Designing an antibody against an NTF2 family protein

The target is a nuclear transport factor 2 family protein from Actinomycetes. Its site combines a helical stretch, D51 to I63, with neighboring strands and a short loop. Every structure and binding effect described here is a computational prediction, not a measurement.

Target sequence: MATSTPTARTDIAAALTDLLLTPGLELTEAVERHFAPDYRQRTDGRWDDRDEFMAHIAHLRTIVAGGSVQVLDEVAQGDRYADRHIIDVAKTDGSTVRTEVYLFGEFAPDGRFRRIEEATLMIEGADADRNLGSAR

Starting antibody Fv: VH: EVQLQQSGPELVRPGASMKISCKASGYDFTFFNMNWVKQSHGKNLEWIGLIRPYSDKTSYNQKFKGKATLTVDKSSSTAYMELLSLTSEDSAVYYCARDDWPYWINTASDYWGQGTTLTVSS VL: QAVVTQESALTTSPGETVTLTCRSSTGAITTLDYANWVQEKPDHLFTGLIGGTSIRVPGVPARFSGSLIGDKAALTITGAQTEDEAIYFCALDTDKRWVFGGGTKLTVL

The predicted pose of the binder on its target:
């Protein structure tokens, strides 16, 4: 008989805040706090493993100066999670980007995310920011 | 300005090993994958593999496992490919090519090295 | 394993519109194949043109565009110029593993 210890589920706003909006928090600590060792993420059709995810966040940390996260809709049942949230980002060049994100996720038994699949919709920002692969 | 500068052409004997370097400049080396590509007979392109400088992890085309070894030196922003047990079939031009990873959209390698010609004498 | 097929050669004239295609043996190419296009000019000069099906690499002239047409990926050069004479490769990116097409030699007369 397998047992699991009840563990507080990761809060998506706290996870995003630690990833991008908490100056001085080490990336490895932020990721270990909120994401399982086998974490994978699919964003706008592309899968990243945990190492790729960490490299991506490390890069974003060099261009994000601040911002906020607002969760608009959120549901959870068992290990399944879904939300709609807004991320507002102030970039180091002084510009701002507002992105609406729709996601489905799965929690590991310890309450960390083990999988997120998401689609993004830029609401406000420069055309260069609509496609993360062509951002400068 | 992004540049990938490869080591010069090599003439080697069968059975030898050799190492090609690819020095990157003009960007943060750790954030972008480095791919290696073989061009045979002046046309055919084959992907050899990639290395992720952020984590030092590699991924290889199965055809080149045991033939190629990819490494990086982050302090010098240089990627390396070592080719082992050379034969005349390894004679080709080899390229390093930057991948626009970890962005969400894979682009074709936007910057390529100038190529390194390898000739294996028989 | 996917086999990626391109026209071996195409001829066009300055000012004309030409479309190069790229087909996969495994089925229709979709945006999840992340089709990319690279240009090879003489002396092994490779330059990336298009990635993610349709995203122009910064600095690439606007006459180059990428799309999906039917079950193929396509590179369209609108108003071809003499310096566009080159070999054009498509590549599909499946789970970060690249498969190249055989290349299309474009002649501009």
């Amino acid at each position: 008989m397998a047992t699991s210890t009840p563990t507080a589920r990761t809060d998506i706003a706290a996870a995003l805040t630690d990833l991008l909006l908490t100056p001085g928090l080490e990336l490895t600590e932020a990721v270990e706090r909120h994401f399982a060792p086998d974490y994978r993420q699919r964003t706008d059709g592309r899968w990243d493993d945990r190492d790729e995810f960490m490299a991506h966040i490390a890069h974003l940390r060099t261009i994000v100066a601040g911002g906020s996260v607002q969760v608009l809709d959120e549901v959870a049942q068992g290990d399944r999670y879904a939300d709609r949230h807004i991320i507002d980002v102030a970039k180091t060049d002084g510009s701002t980007v507002r992105t609406e994100v729709y996601l489905f996720g799965e929690f590991a038994p310890d309450g960390r995310f083990r999988r997120i699949e998401e689609a993004t919709l830029m609401i406000e920002g420069a055309d260069a920011d609509r496609n993360l692969g062509s951002a400068r | 300005e992004v540049q990938l500068q490869q080591s010069g052409p090599e003439l080697v004997r069968p059975g030898a090993s050799m190492k090609i370097s690819c020095k990157a400049s003009g960007y943060d080396f750790t954030f972008f994958n480095m791919n290696w590509v073989k061009q045979s007979h002046g046309k055919n392109l084959e992907w050899i593999g990639l290395i992720r400088p952020y984590s030092d992890k590699t991924s290889y085309n199965q055809k080149f496992k045991g033939k190629a070894t990819l490494t990086v030196d982050k302090s010098s922003s240089t990627a390396y490919m070592e080719l082992l047990s050379l034969t005349s079939e390894d004679s080709a031009v080899y390229y390093c090519a930057r991948d626009d990873w970890p962005y969400w959209i894979n682009t074709a390698s936007d910057y390529w090295g100038q190529g390194t010609t390898l000739t294996v004498s028989s | 394993q996917a086999v990626v097929t391109q026209e071996s050669a195409l001829t066009t004239s300055p000012g004309e519109t030409v479309t190069l295609t790229c087909r996969s043996s495994t089925g229709a190419i979709t945006t999840l194949d992340y089709a990319n296009w690279v240009q090879e000019k003489p002396d092994h000069l490779f330059t990336g043109l298009i990635g993610g099906t349709s995203i122009r690499v910064p600095g690439v002239p606007a006459r180059f565009s990428g799309s999906l047409i039917g079950d193929k990926a396509a590179l369209t050069i609108t108003g071809a110029q003499t310096e566009d004479e080159a070999i054009y490769f498509c590549a599909l990116d499946t789970d970060k593993r690249w498969v190249f097409g055989g290349g299309t030699k474009l002649t501009v007369l």

Binder residues are marked HC (heavy chain) or LC (light chain), and unmarked residues are the target's. Numbering is sequential along each chain. Each variant is built on and compared with the reference, the best design so far, initially the starting Fv.

HC W101, in CDR-H3, rests against E52. Does HC W101->H bind more tightly than the reference? No, predicted binding is far weaker. No reliable pose emerges, suggesting that the small imidazole cannot replace the broad indole surface.

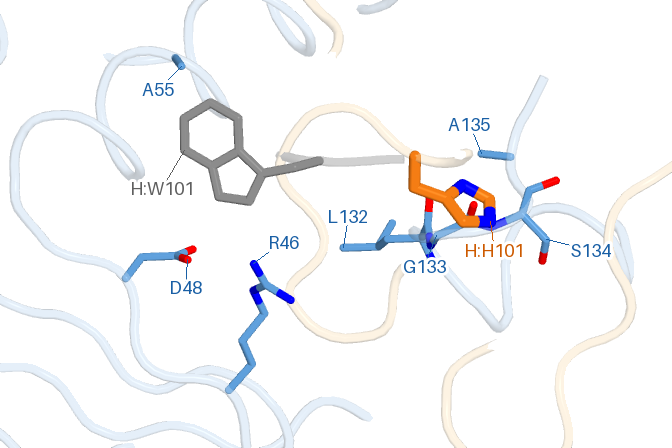
HC W101->H overlaid on the reference pose near R46, D48 and A55, with the old side chain gray, the new one orange and target residues blue. Each close-up shows one of several predicted models, with close polar atoms joined by dashes; some don't hold up in repeat predictions, and the text doesn't count them.

HC Y54, in CDR-H2, lies against M54, A55 and A58, while HC I105 in CDR-H3 only grazes N131. Is the variant with HC Y54->I and HC I105->H a weaker or stronger partner? Much weaker, the prediction suggests. Its placement is uncertain. Losing the flat ring against the helix may matter, but either mutation could be responsible.

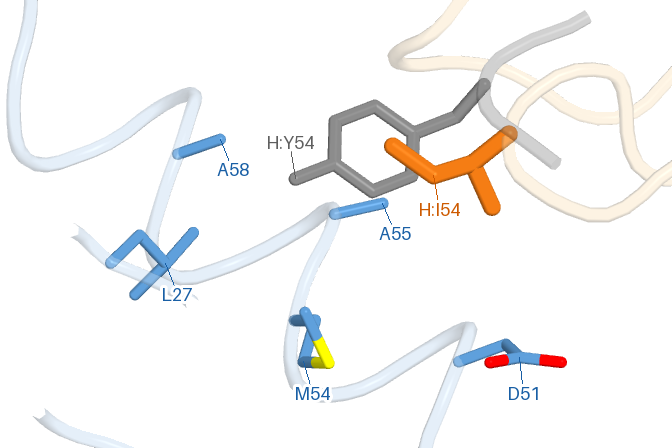
HC Y54->I beside M54, A55 and A58.

Now combine HC F32->Y, where CDR-H1 meets H59, with HC Y54->W on the same helix and LC I55->P, at a CDR-L2 position without lasting target contact. Would this bind less well? Yes, far less well in the model, which finds no convincing arrangement. Larger rings might crowd the helix, or proline might distort its loop.

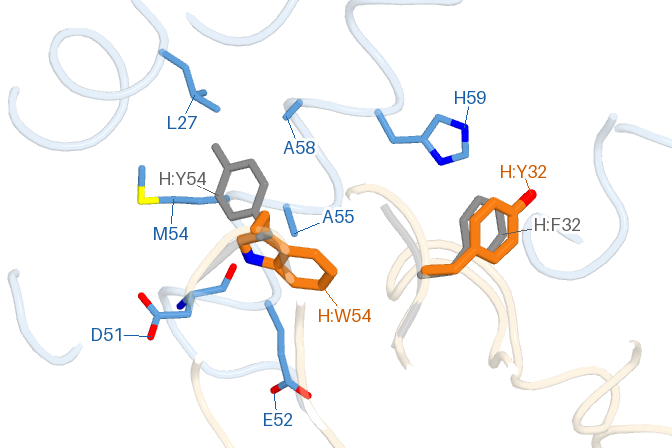
HC Y54->W and HC F32->Y overlaid on the reference pose near M54, A55, A58 and H59.

LC K96, in CDR-L3, forms salt bridges with D48 and E52 and a hydrogen bond to the W47 backbone, but also presses against the positive R46. Does LC K96->H damage the interface? No, it is predicted to benefit binding. Histidine packs against R46 and hydrogen-bonds to it and D48. The pose shifts, bringing HC W104 onto L60 and letting LC D95 bond to the W47 backbone. Relieving repulsion from R46 probably outweighs the lost salt bridges. This variant becomes the reference.

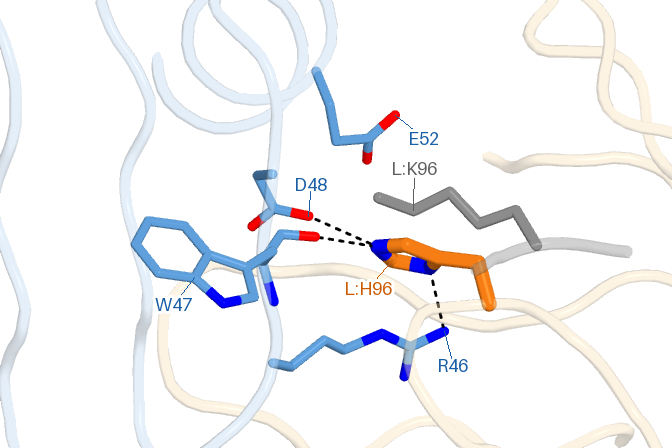
LC K96->H among R46, W47, D48 and E52.

HC R52, in CDR-H2, makes a salt bridge with E52. Is the HC R52->N version a better binder? No, it is predicted to be far poorer, with no dependable pose. Short, neutral asparagine presumably lacks the reach and charge this acidic patch calls for.

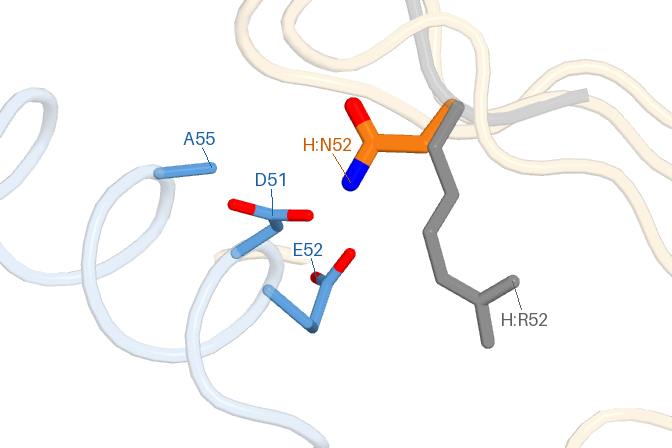
HC R52->N overlaid on the reference pose near D51, E52 and A55.

Imagine HC Y54->R, replacing the ring against M54, A55 and A58, together with LC D93->E, lengthening a CDR-L3 residue that pairs with R46. How would affinity compare? Predicted affinity is far lower, and the complex does not settle. Arginine may suit that nonpolar patch poorly, or glutamate may misplace the charge.

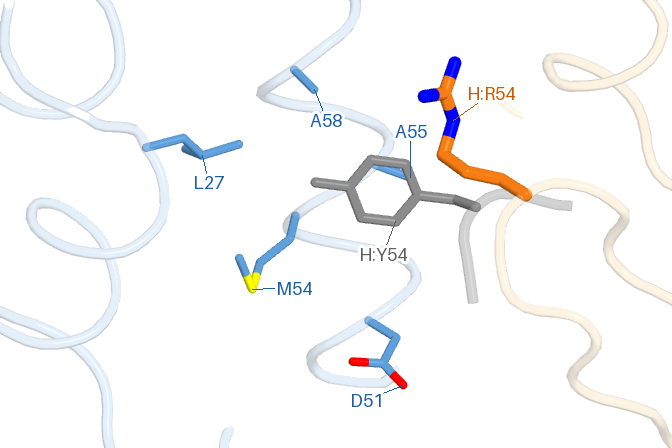
HC Y54->R beside D51, M54, A55 and A58.

Neither HC T107 in CDR-H3 nor LC V57 in CDR-L2 keeps a hold on the target. Do HC T107->E and LC V57->N together tighten binding? Yes, modelled binding is tighter. The glutamate packs against I63 and forms a salt bridge with K91, while the asparagine makes no stable contact. The pose shifts, moving HC F31 off H59 and onto L27, T28 and M54. The new charge pair is a plausible cause, though it is not tested alone. Both mutations enter the reference.

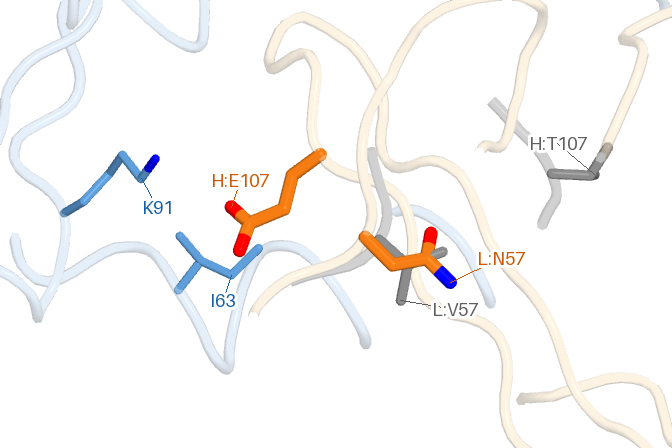
HC T107->E and LC V57->N, with I63 and K91 drawn and the old binder overlaid on the new pose.

HC Y54 now lies against T28 and M54, and LC H96 hydrogen-bonds to R46, D48 and E52. Do HC Y54->R and LC H96->D make a weaker or stronger partner? Far weaker, by prediction, with no trustworthy pose. Aspartate might be repelled by D48 and E52, but HC Y54->R also features in an earlier large loss.

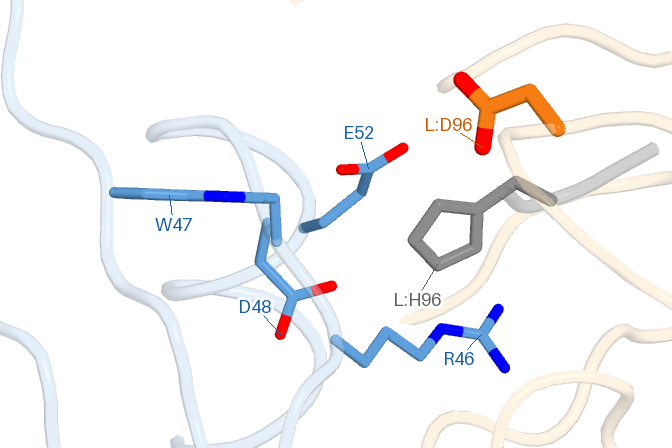
LC H96->D overlaid on the reference pose near R46, W47, D48 and E52.

Return to LC D93 and its salt bridge with R46. Would LC D93->Y bind less well? Yes, much less well, as computed. The model cannot place the antibody with assurance. A bulky neutral ring removes the charge pair, and the earlier glutamate variant hints that length matters too.

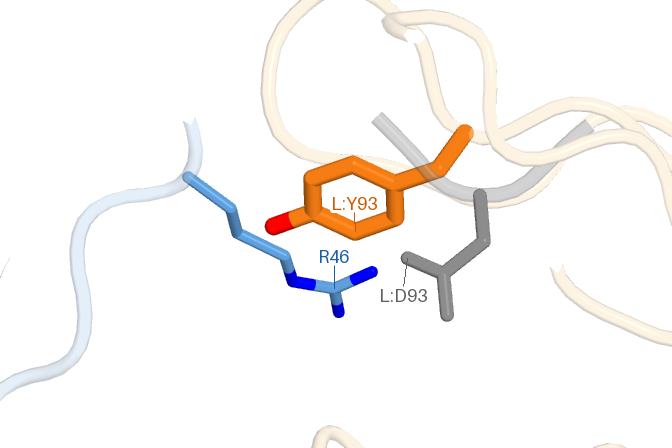
LC D93->Y overlaid on the reference pose near R46.

HC Y103, in CDR-H3, nestles among Q41, T43, F53, H56 and I57 and hydrogen-bonds to D48. LC H96 engages R46, D48 and E52. Do HC Y103->T and LC H96->Q damage the interface? Yes, predicted binding suffers. The pose shifts, and threonine merely brushes L60. Glutamine stays against R46 and bonds to the W47 backbone, but loses histidine's hydrogen bonds. Vacating the tyrosine's niche is probably costly, though both mutations may contribute.

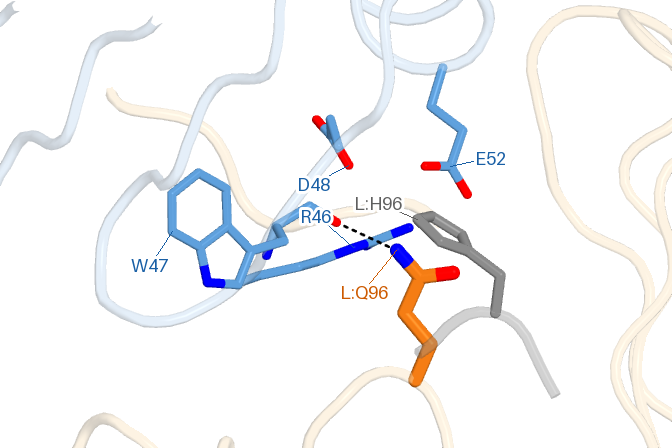
LC H96->Q among R46, W47, D48 and E52.

HC S55, in CDR-H2, hydrogen-bonds to D51. Is the HC S55->W version a better binder? No, the prediction is far poorer and offers no credible pose. Tryptophan removes the hydroxyl and is probably too large for this spot.

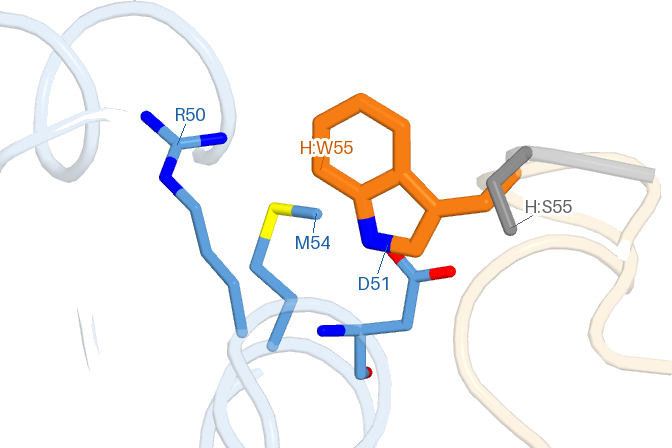
HC S55->W overlaid on the reference pose near R50, D51 and M54.

Suppose HC F32->V and HC Y54->V replace the rings touching A58 and H59, and T28 and M54, respectively. How would affinity compare? It is expected to be far lower. The binding mode is unresolved, perhaps because two short valines cannot cover the helix as the rings do.

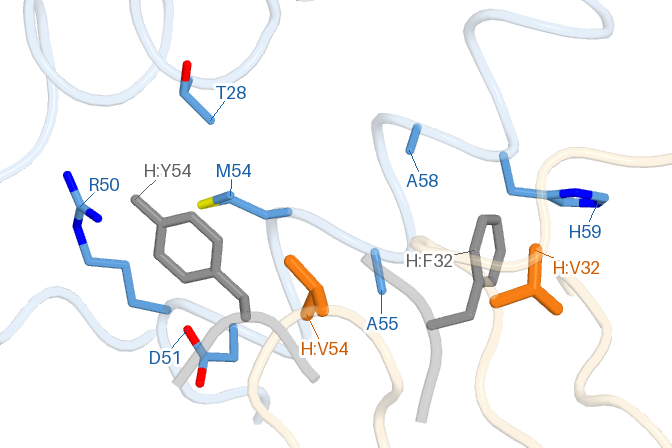
HC Y54->V and HC F32->V near T28, M54, A58 and H59.

In CDR-H3, HC P102 touches H59 and L60, while HC D110 has no persistent contact. LC Y34, in CDR-L1, leans on R46. Does combining HC P102->L, HC D110->F and LC Y34->H tighten binding? Yes, predicted binding is much tighter. Leucine keeps proline's partners, phenylalanine forms no regular contact, and histidine retains R46 while adding a hydrogen bond to the D44 backbone. HC F31 returns to H59 and T62, and HC Y54 to A55. The added bond and a better-seated helix may help, but no mutation can be credited alone. All three join the reference.

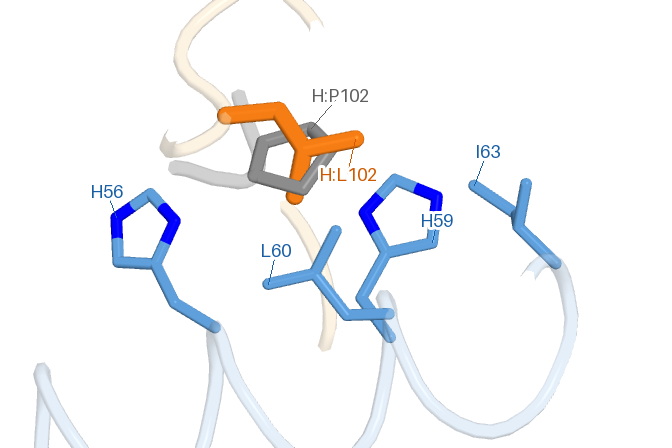
HC P102->L beside H56, H59, L60 and I63.

HC N33, in CDR-H1, has no consistent target contact. Does HC N33->K make a weaker or stronger partner? Apparently neither, according to the prediction. Lysine sits near the like-charged R46. HC Y103 trades its hydrogen bond to D48 for one to Q41, HC W104 gains packing on E118, and HC W101 leaves H56. Gains and losses may cancel, and the reference stands.

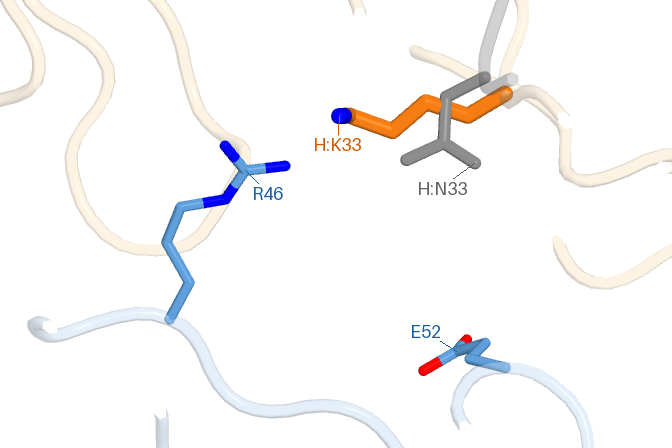
HC N33->K near R46 and E52.

The best design overall carries HC P102->L, HC T107->E, HC D110->F, LC Y34->H, LC V57->N and LC K96->H. It is predicted to bind far better than the starting Fv, with a confidently modelled interface.

Final sequence: VH: EVQLQQSGPELVRPGASMKISCKASGYDFTFFNMNWVKQSHGKNLEWIGLIRPYSDKTSYNQKFKGKATLTVDKSSSTAYMELLSLTSEDSAVYYCARDDWLYWINEASFYWGQGTTLTVSS VL: QAVVTQESALTTSPGETVTLTCRSSTGAITTLDHANWVQEKPDHLFTGLIGGTSIRNPGVPARFSGSLIGDKAALTITGAQTEDEAIYFCALDTDHRWVFGGGTKLTVL

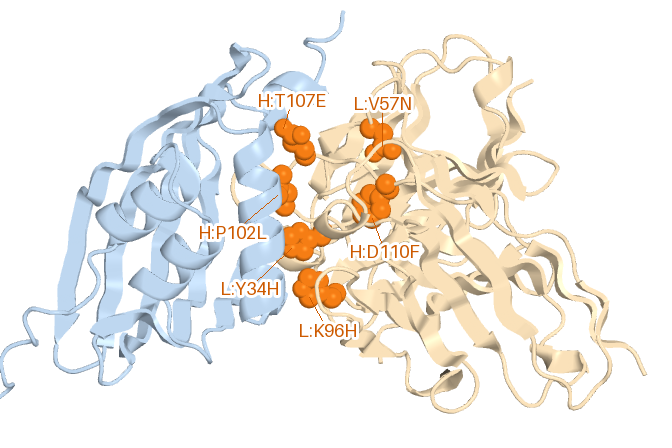
The final complex, with the target pale blue, the binder pale orange and side chains that differ from the start as orange spheres.

What does this target want? The predictions favor a largely aromatic and hydrophobic CDR-H3. HC W101 covers T43, R46 and H56, HC Y103 fills its niche beside F53, and HC L102 and HC I105 meet L60. HC W104, never mutated, reaches L16, L20, I57 and I87. Rings at HC F31, HC F32 and HC Y54 line the helix. Every variant replacing HC Y54 fares badly, though each also carries other mutations.

Around this core, the predictions favor matched charges: HC R52 with E52, HC K57 with D49 and D51, HC E107 with K91, and LC D93 with R46. Histidines at LC positions 34 and 96 offer hydrogen bonds near R46 without a full positive charge. The predictions argue against lysine at LC 96, bulk at HC S55, shrinking HC W101, and giving up the salt bridges of HC R52 or LC D93.